# Editing a nanobody against catfish CARD8

The target is caspase recruitment domain-containing protein 8 (CARD8), isoform X5, from Silurus asotus.

Target sequence, possibly a single domain of the protein: MFIYLSAADFVDKHRDILIQKVSSVMEIADGLLSKEMINDELYSTIRAAATSPEKMRILYTNCLTFRAVKEEYYTILKKKNPHLVDKLENGSSNA

Starting nanobody, numbered sequentially along the chain: EVQLQASGGGLVQPGGSLRLSCAASGIILSSFVNSWYRQAPGKQREVVATIIRSGLPMYQDSVEGRFTISRDMAKNTVYLQMNSLKPEDTAVYFCNAERDYPRTLNYWGQGTQVTVSS

Structure prediction before any mutation:
Amino acid sequence: MFIYLSAADFVDKHRDILIQKVSSVMEIADGLLSKEMINDELYSTIRAAATSPEKMRILYTNCLTFRAVKEEYYTILKKKNPHLVDKLENGSSNA
Amino acid sequence: EVQLQASGGGLVQPGGSLRLSCAASGIILSSFVNSWYRQAPGKQREVVATIIRSGLPMYQDSVEGRFTISRDMAKNTVYLQMNSLKPEDTAVYFCNAERDYPRTLNYWGQGTQVTVSS
Repeated sequence: MFIYLSAADFVDKHRDILIQKVSSVMEIADGLLSKEMINDELYSTIRAAATSPEKMRILYTNCLTFRAVKEEYYTILKKKNPHLVDKLENGSSNA
Repeated sequence: EVQLQASGGGLVQPGGSLRLSCAASGIILSSFVNSWYRQAPGKQREVVATIIRSGLPMYQDSVEGRFTISRDMAKNTVYLQMNSLKPEDTAVYFCNAERDYPRTLNYWGQGTQVTVSS
């Protein structure tokens, strides 16, 4: 076993915390759209959702179909929320 | 008139291979995001593989390592090479071409049946 998870495993493992903590959902959606990893229909659906947690649920349910998309999501998440990602990657070993 | 014609389906034994083709007329496939979807009886249609305009392929976890999406720009055709086929791959397969800019366009081919059975 290694000290850390792969990017795809990380975003899957921490789904519940990320849904509740990430407020920058549209920044994630912007990045995925620009790389054609989601289409305009999904992007608009995310934008129309009333709350950040609901936007994040749509992301997890509808957008993270492919491992490549999970990897890009992690990349954007680490760039935009580095403290949260660092906390989750290291926090489980800290108690 | 835009047409996407999917072909190459058939009956194959487990472990076998098939190559699906989606030939397009009326559009240039490489200016679109191209996907293969499948639908098994009683299930929702699901995306299997996508190739974006830059050429980056993306795969559903259950097919990664076994299926390869590619395209031939000279023939205006998208392919799905399916290796190591399993009974759970049995479905009708559809090709799709989608573009959001300058306006939303979404085209579907007719299905081609893939059956994997002993």

All structures and effects here are computed predictions, not measurements.

## Mutant 1: Y59->A + E98->Y + D100->V

The predicted effect of Y59->A + E98->Y + D100->V is favorable for binding. In the starting binder, the CDR3 residue E98 hydrogen bonds to the target's N39, while D100 bonds to the backbone of the target's D40 and sits close to its negative charge. The new Y98 lies against both N39 and D40 and hydrogen bonds to D40. V100 keeps contact with D40 without the opposing charge. Removing acidic side chains from beside an aspartate plausibly relieves repulsion.

In CDR2, A59 only grazes the target, as Y59 did. The binder's T50 loses the target's F66, but its Q60 now meets that ring, and its D61 forms a backbone hydrogen bond with the target's T65. No single edit can take the credit, and all three pass into the working design.

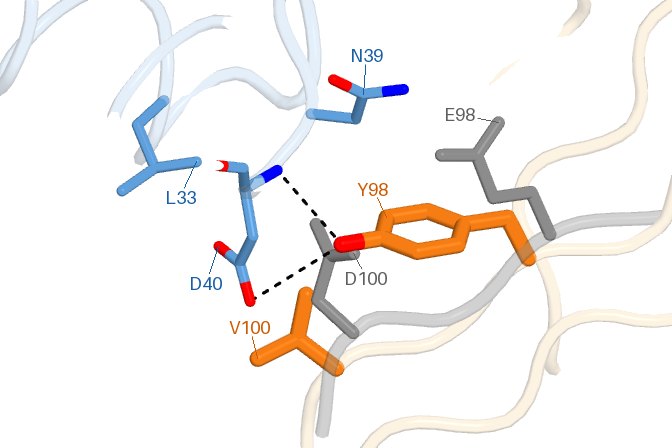
E98->Y and D100->V beside the target's L33, N39 and D40, with old side chains in gray, new ones in orange and target residues in blue. Only one of the repeated predictions is pictured each time, with dashes for its possible hydrogen bonds; the text follows the consensus of the predictions, so the two can differ.

## Mutant 2: N106->H

The sequence containing N106->H is predicted to bind the target more tightly. N106, in CDR3, has no stable contact with the target, whereas H106 hydrogen bonds to the target's D40. Histidine reaches a little farther than asparagine, and its ring can donate a hydrogen bond to a carboxylate, which may explain the gain. H106 joins the working design.

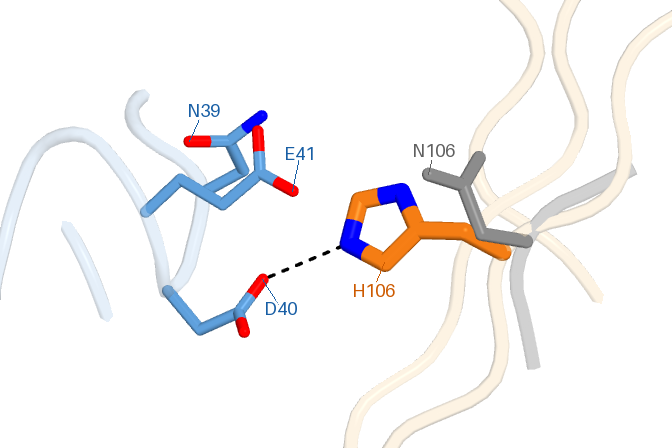
N106->H near the target's N39, D40 and E41.

## Mutant 3: M58->Y

Where M58->Y is made, the binder's predicted affinity falls sharply. M58, in CDR2, rests against a nonpolar patch formed by the target's M37, F66 and A68. Tyrosine touches the same residues and adds a hydrogen bond to the backbone of the target's E36, while the binder's D61 gains contacts with F66 and R67. These contacts do not explain the loss. Perhaps a flexible methionine fits the patch better than a rigid ring. The working design keeps M58.

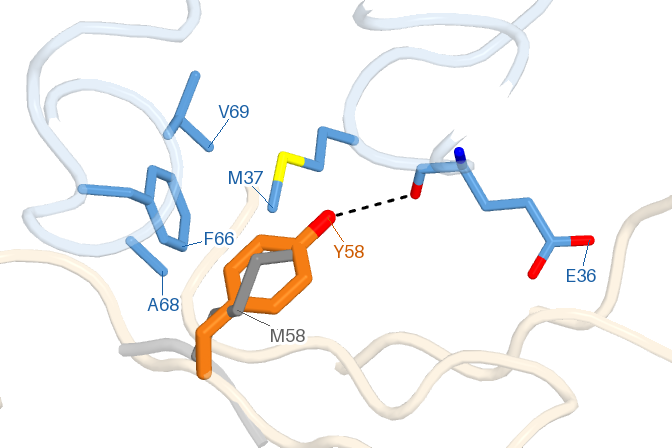
M58->Y among the target's E36, M37, F66, A68 and V69.

## Mutant 4: R53->K + L56->M + Y98->I

In silico, R53->K + L56->M + Y98->I should greatly lower affinity for the target. The binder's R53, in CDR2, lies against the target's E36 and holds it through both a salt bridge and a backbone hydrogen bond. L56 only brushes the target's M37, and Y98 covers N39 and D40.

The mutant cannot be placed reliably on the target, so its contacts are unknown. Lysine keeps the charge of arginine but lacks its broad guanidinium group, and isoleucine lacks tyrosine's ring and hydroxyl. Either could matter, but the edits cannot be separated, and none is kept.

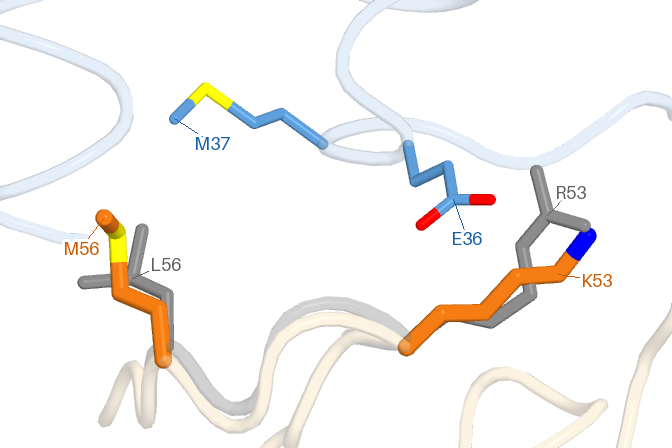
R53->K and L56->M near the target's E36 and M37, with the mutant superimposed on the working design's pose.

## Mutant 5: R53->E

In summary, R53->E is a large predicted setback. Again no dependable binding arrangement emerges, and this time one edit is responsible. Glutamate puts a negative charge where arginine paired with the target's E36, so an attraction presumably becomes a repulsion. R53 stays.

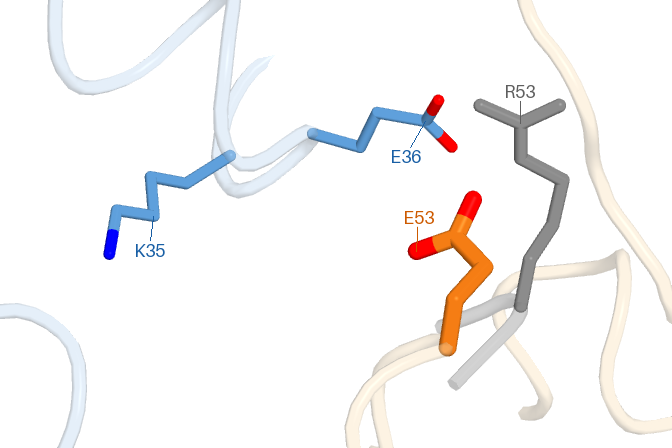
R53->E beside the target's K35 and E36.

## Mutant 6: Y98->R

With Y98->R, the binder is expected to bind less tightly. In the working design, Y98 lies against the target's N39 and D40 and hydrogen bonds to the D40 backbone. Arginine retains only the contact with N39. A positive charge might seem suited to this acidic region, but no salt bridge forms, which suggests that shape and placement matter more here than charge alone. Y98 is retained.

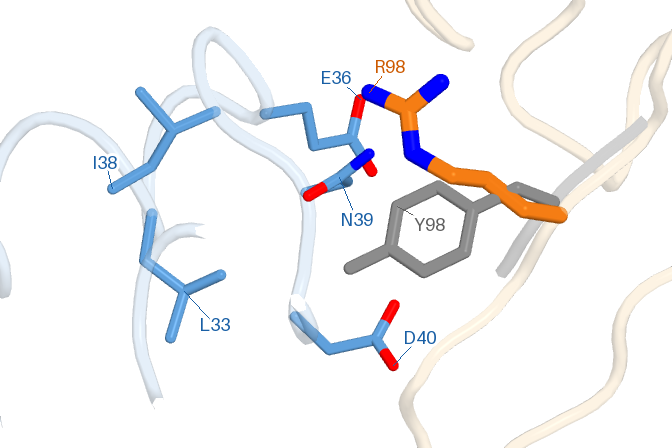
Y98->R with the target's L33, E36, I38, N39 and D40.

## Mutant 7: T104->N

The computed effect of T104->N is roughly neutral for binding. T104, in CDR3, makes only glancing contact with the target's D40. Asparagine sits more closely against D40 and hydrogen bonds to it, with no evident benefit. One possible reason is that such a bond merely replaces one to water. The working design keeps T104.

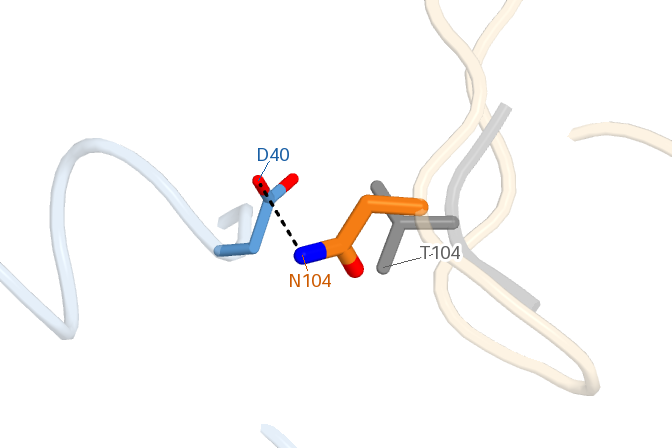
T104->N beside the target's D40.

## Mutant 8: Y98->M

The sequence containing Y98->M is predicted to bind the target much more loosely. Like arginine, methionine still touches the target's N39 but gives up the contact with D40 and the hydrogen bond to its backbone. The binder's H106 also loses its bond to D40, which may be why this loss is larger. Tyrosine appears to help seat CDR3 in a way that neither flexible chain reproduces, and it remains in place.

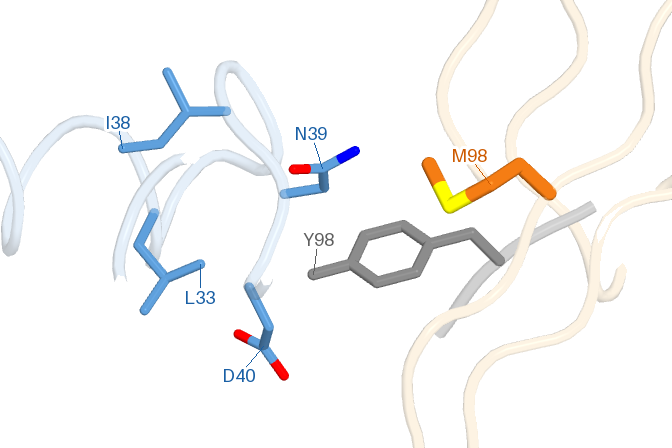
Y98->M with the target's L33, I38, N39 and D40.

## Mutant 9: A59->K

Where A59->K is made, predicted affinity drops steeply. Both residues only skim the target's T65, F66 and R67, so their direct contacts say little about why. Elsewhere, the binder's framework residue E64 loses its contact with R67. A long, positive side chain may disturb this stretch of the binder or sit poorly near the target's arginine. A59 is kept.

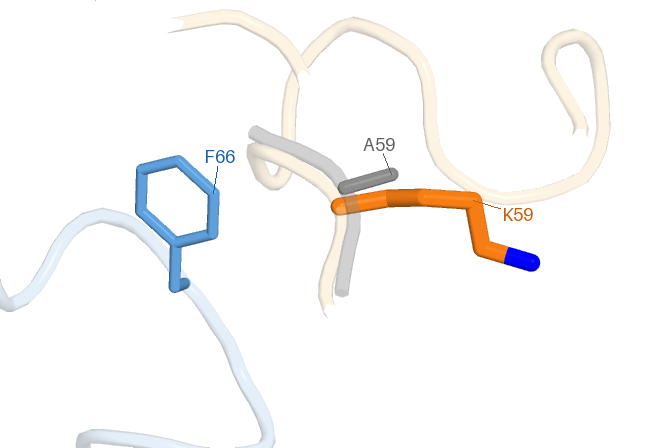
A59->K near the target's F66.

## Mutant 10: R53->N + Y98->N + T104->L

In silico, R53->N + Y98->N + T104->L should weaken binding considerably. The mutant has no trustworthy placement on the target. Asparagine cannot form the salt bridge that R53 makes with the target's E36, and it is much smaller than the Y98 that spans N39 and D40. Leucine replaces a threonine that hardly reaches D40. The share of each edit is unknown, and all are discarded.

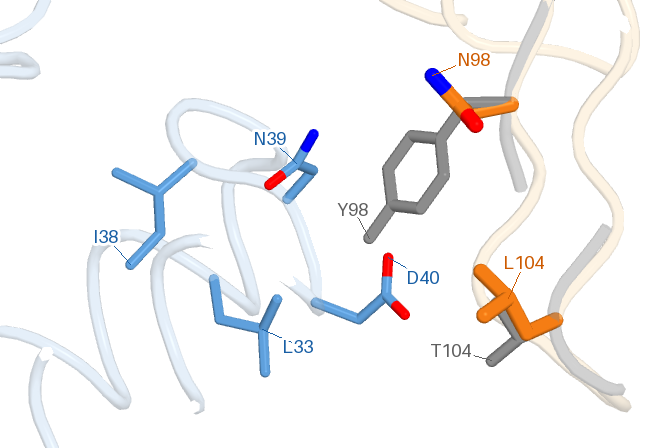
Y98->N and T104->L near the target's L33, I38, N39 and D40, with the mutant superimposed on the working design's pose.

## Mutant 11: I52->T + Y98->R + T104->G

Taken together, I52->T + Y98->R + T104->G is a predicted setback. In CDR2, T52 leans on the target's E36 as isoleucine did. R98 again keeps N39 and loses D40. The backbone of G104 hydrogen bonds to the target's D40, and the binder's D61 bonds to the backbone of the target's R67, but these additions do not make up the deficit. Since Y98->R is unfavorable alone, it could account for the result. The working design is unchanged.

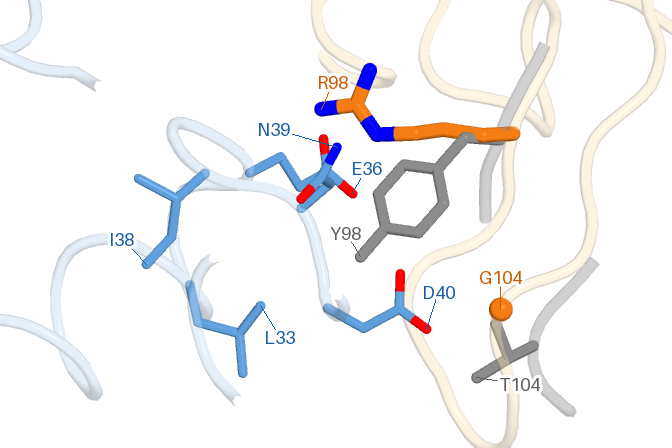
Y98->R and T104->G with the target's L33, E36, I38, N39 and D40.

## Mutant 12: P102->D

With P102->D, the binder is expected to bind more tightly. P102, in CDR3, has no lasting contact with the target, and aspartate only grazes the target's D40. The larger changes are in its neighbors: the binder's V100 now rests on the target's L33 and E36, and Y101 also meets L33. H106 loses its hydrogen bond to D40.

Proline restricts the backbone, so replacing it may let the loop settle onto the nonpolar L33. The benefit then would be indirect, which fits an acidic residue being accepted so near D40. D102 enters the working design.

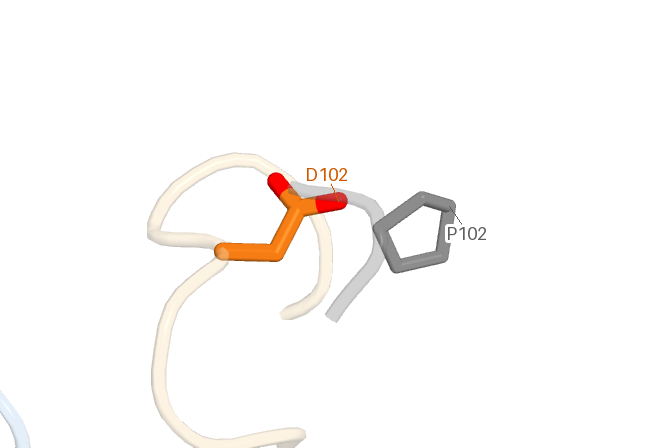
P102->D, with the previous binder superimposed on the new pose and no target residue near enough to be drawn.

## Mutant 13: R53->F

The predicted effect of R53->F is unfavorable for binding. Phenylalanine preserves the backbone hydrogen bond to the target's E36, which needs no particular side chain, but loses the salt bridge and the close side-chain contact. The binder's Q60 also loses a hydrogen bond to the target's T65. The penalty is milder than with glutamate in the earlier working design, consistent with removing an attraction without adding a repulsion. R53 stays.

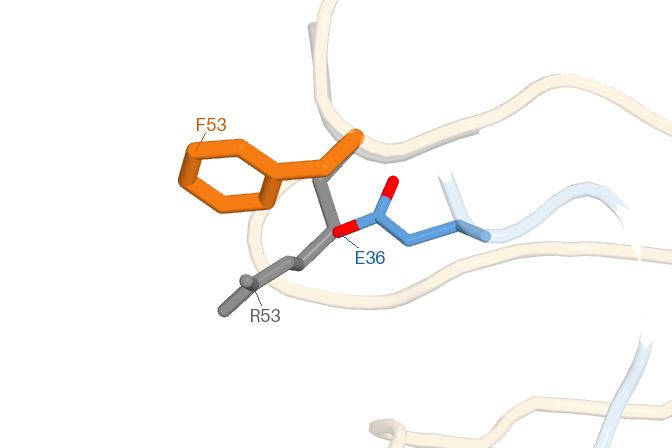
R53->F beside the target's E36.

## Mutant 14: R53->Y

The sequence containing R53->Y is predicted to bind the target more loosely. Tyrosine lies against the target's E36 but makes neither the salt bridge nor the backbone hydrogen bond, and the binder's Q60 again loses its bond to T65. The two aromatic residues preserve different parts of arginine's interaction and both fall short, pointing to the charge pair as the important missing piece. The edit is not kept.

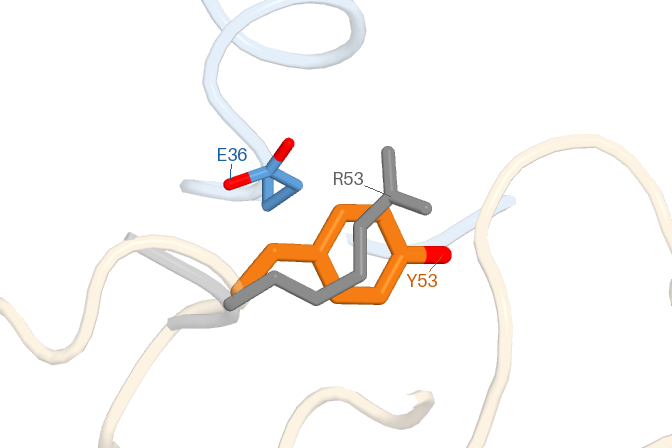
R53->Y beside the target's E36.

## Mutant 15: M58->I + Y101->K + D102->H

Where M58->I + Y101->K + D102->H is made, modelled affinity falls a long way. I58 touches the target's M37, F66 and A68 as methionine does, although its branched shape may fit differently. Y101 had rested on the target's L33 and made a backbone hydrogen bond to D40, but neither K101 nor H102 holds a stable contact. The binder's D61 gains a bond to the backbone of the target's R67. Disengagement of this part of CDR3 is a plausible cause, though a cost at position 58 cannot be excluded. None of the edits is carried forward.

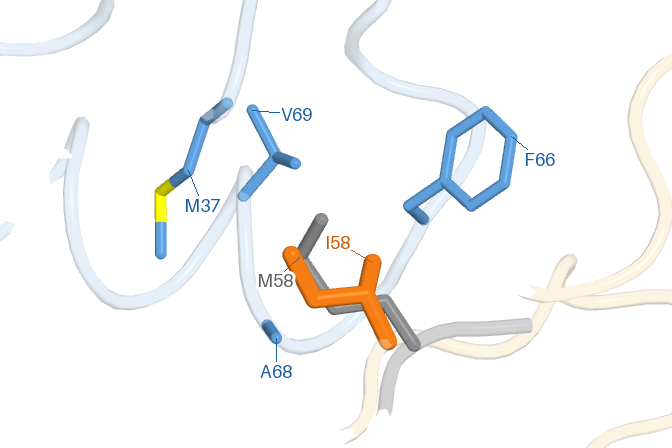
M58->I among the target's M37, F66, A68 and V69.

## Mutant 16: Y101->S

In silico, Y101->S should lower affinity for the target. Serine loses both the contact with the target's L33 and the backbone hydrogen bond to D40, as lysine did. Serine has the same backbone groups as tyrosine, so the ring probably holds the backbone in position by resting on L33. Y101 is retained.

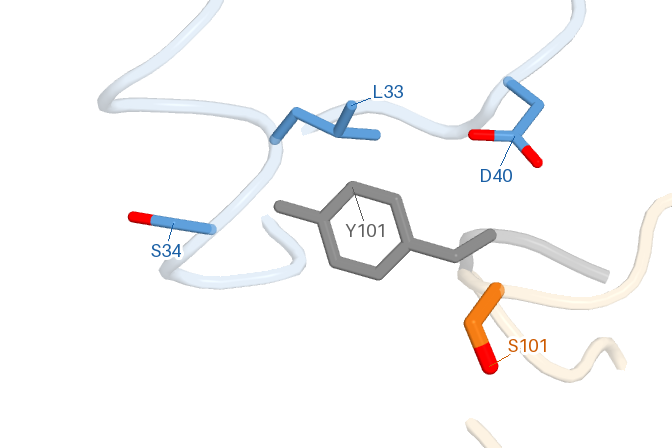
Y101->S near the target's L33, S34 and D40.

## Mutant 17: D102->L

Overall, D102->L is predicted to be about neutral. Where aspartate only brushed the target's D40, leucine makes a backbone hydrogen bond to it, and the binder's H106 gains a bond to the target's E41. That such different side chains perform alike supports the idea that the earlier gain came from removing proline rather than adding charge. D102 remains.

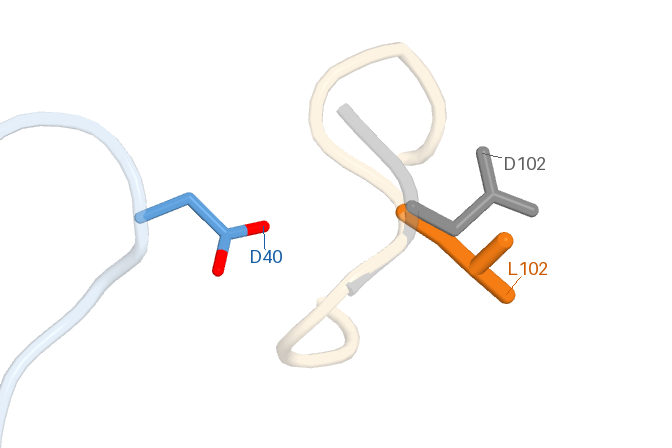
D102->L near the target's D40.

## Mutant 18: I52->V + R53->W + Y98->W

With I52->V + R53->W + Y98->W, the binder is expected to bind far less tightly. In the working design, I52 and R53 both meet the target's E36, and Y98 now contacts only N39. No reliable complex is predicted for the mutant. It removes the salt bridge, shortens the neighboring side chain and introduces bulky tryptophans, any of which could contribute. The edits are dropped.

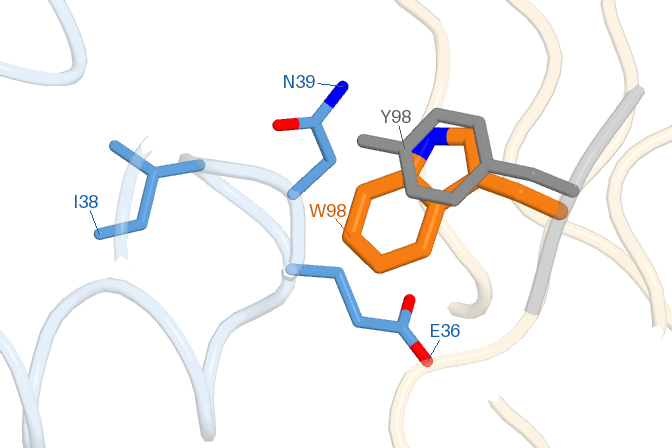
Y98->W near the target's E36, I38 and N39.

## The final design

The best design is mutant 12, which carries Y59->A + E98->Y + D100->V + P102->D + N106->H. It is predicted to bind far better than the starting nanobody, and its interface is modelled with confidence.

Final sequence: EVQLQASGGGLVQPGGSLRLSCAASGIILSSFVNSWYRQAPGKQREVVATIIRSGLPMAQDSVEGRFTISRDMAKNTVYLQMNSLKPEDTAVYFCNAYRVYDRTLHYWGQGTQVTVSS

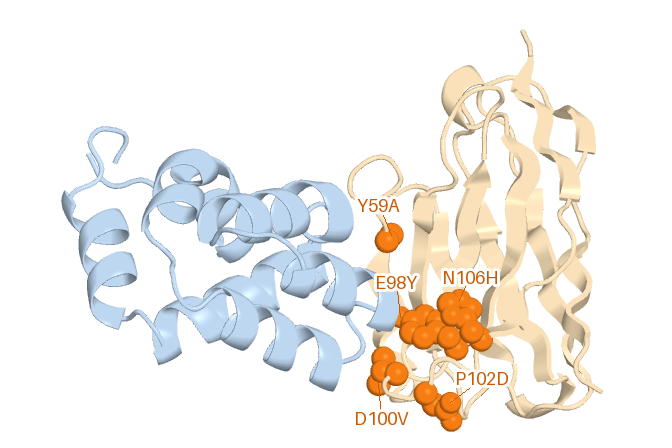
The whole final complex, with the target in pale blue, the binder in pale orange and the side chains that differ from the start as orange spheres.

## What this target wants from a binder

At the target's loop residue E36, the predictions favor an arginine at binder position 53, with V33 and I52 alongside. Glutamate and aromatic replacements fare worse, and lysine is never tested alone. On the patch formed by the target's M37, F66 and A68, they favor methionine at 58 over tyrosine, and alanine over lysine next door at 59. The framework extends this surface: V47 meets the target's F66, Q60 and D61 hydrogen bond to T65, D61 pairs with K70, and E64 lies against R67.

Around the target's L33, N39 and D40, the predictions favor uncharged, largely nonpolar CDR3 side chains: tyrosine at 98 and 101, with valine at 100. Position 102 does better with aspartate or leucine than with proline. Histidine at 106 helps when introduced, although its bond to D40 does not persist in the final complex.

The changes to avoid are losing the salt bridge to E36, exchanging either CDR3 tyrosine for a small or flexible side chain, and probably returning acidic residues to 98 and 100. An added hydrogen bond does not by itself promise a better predicted binder, as positions 58 and 104 show.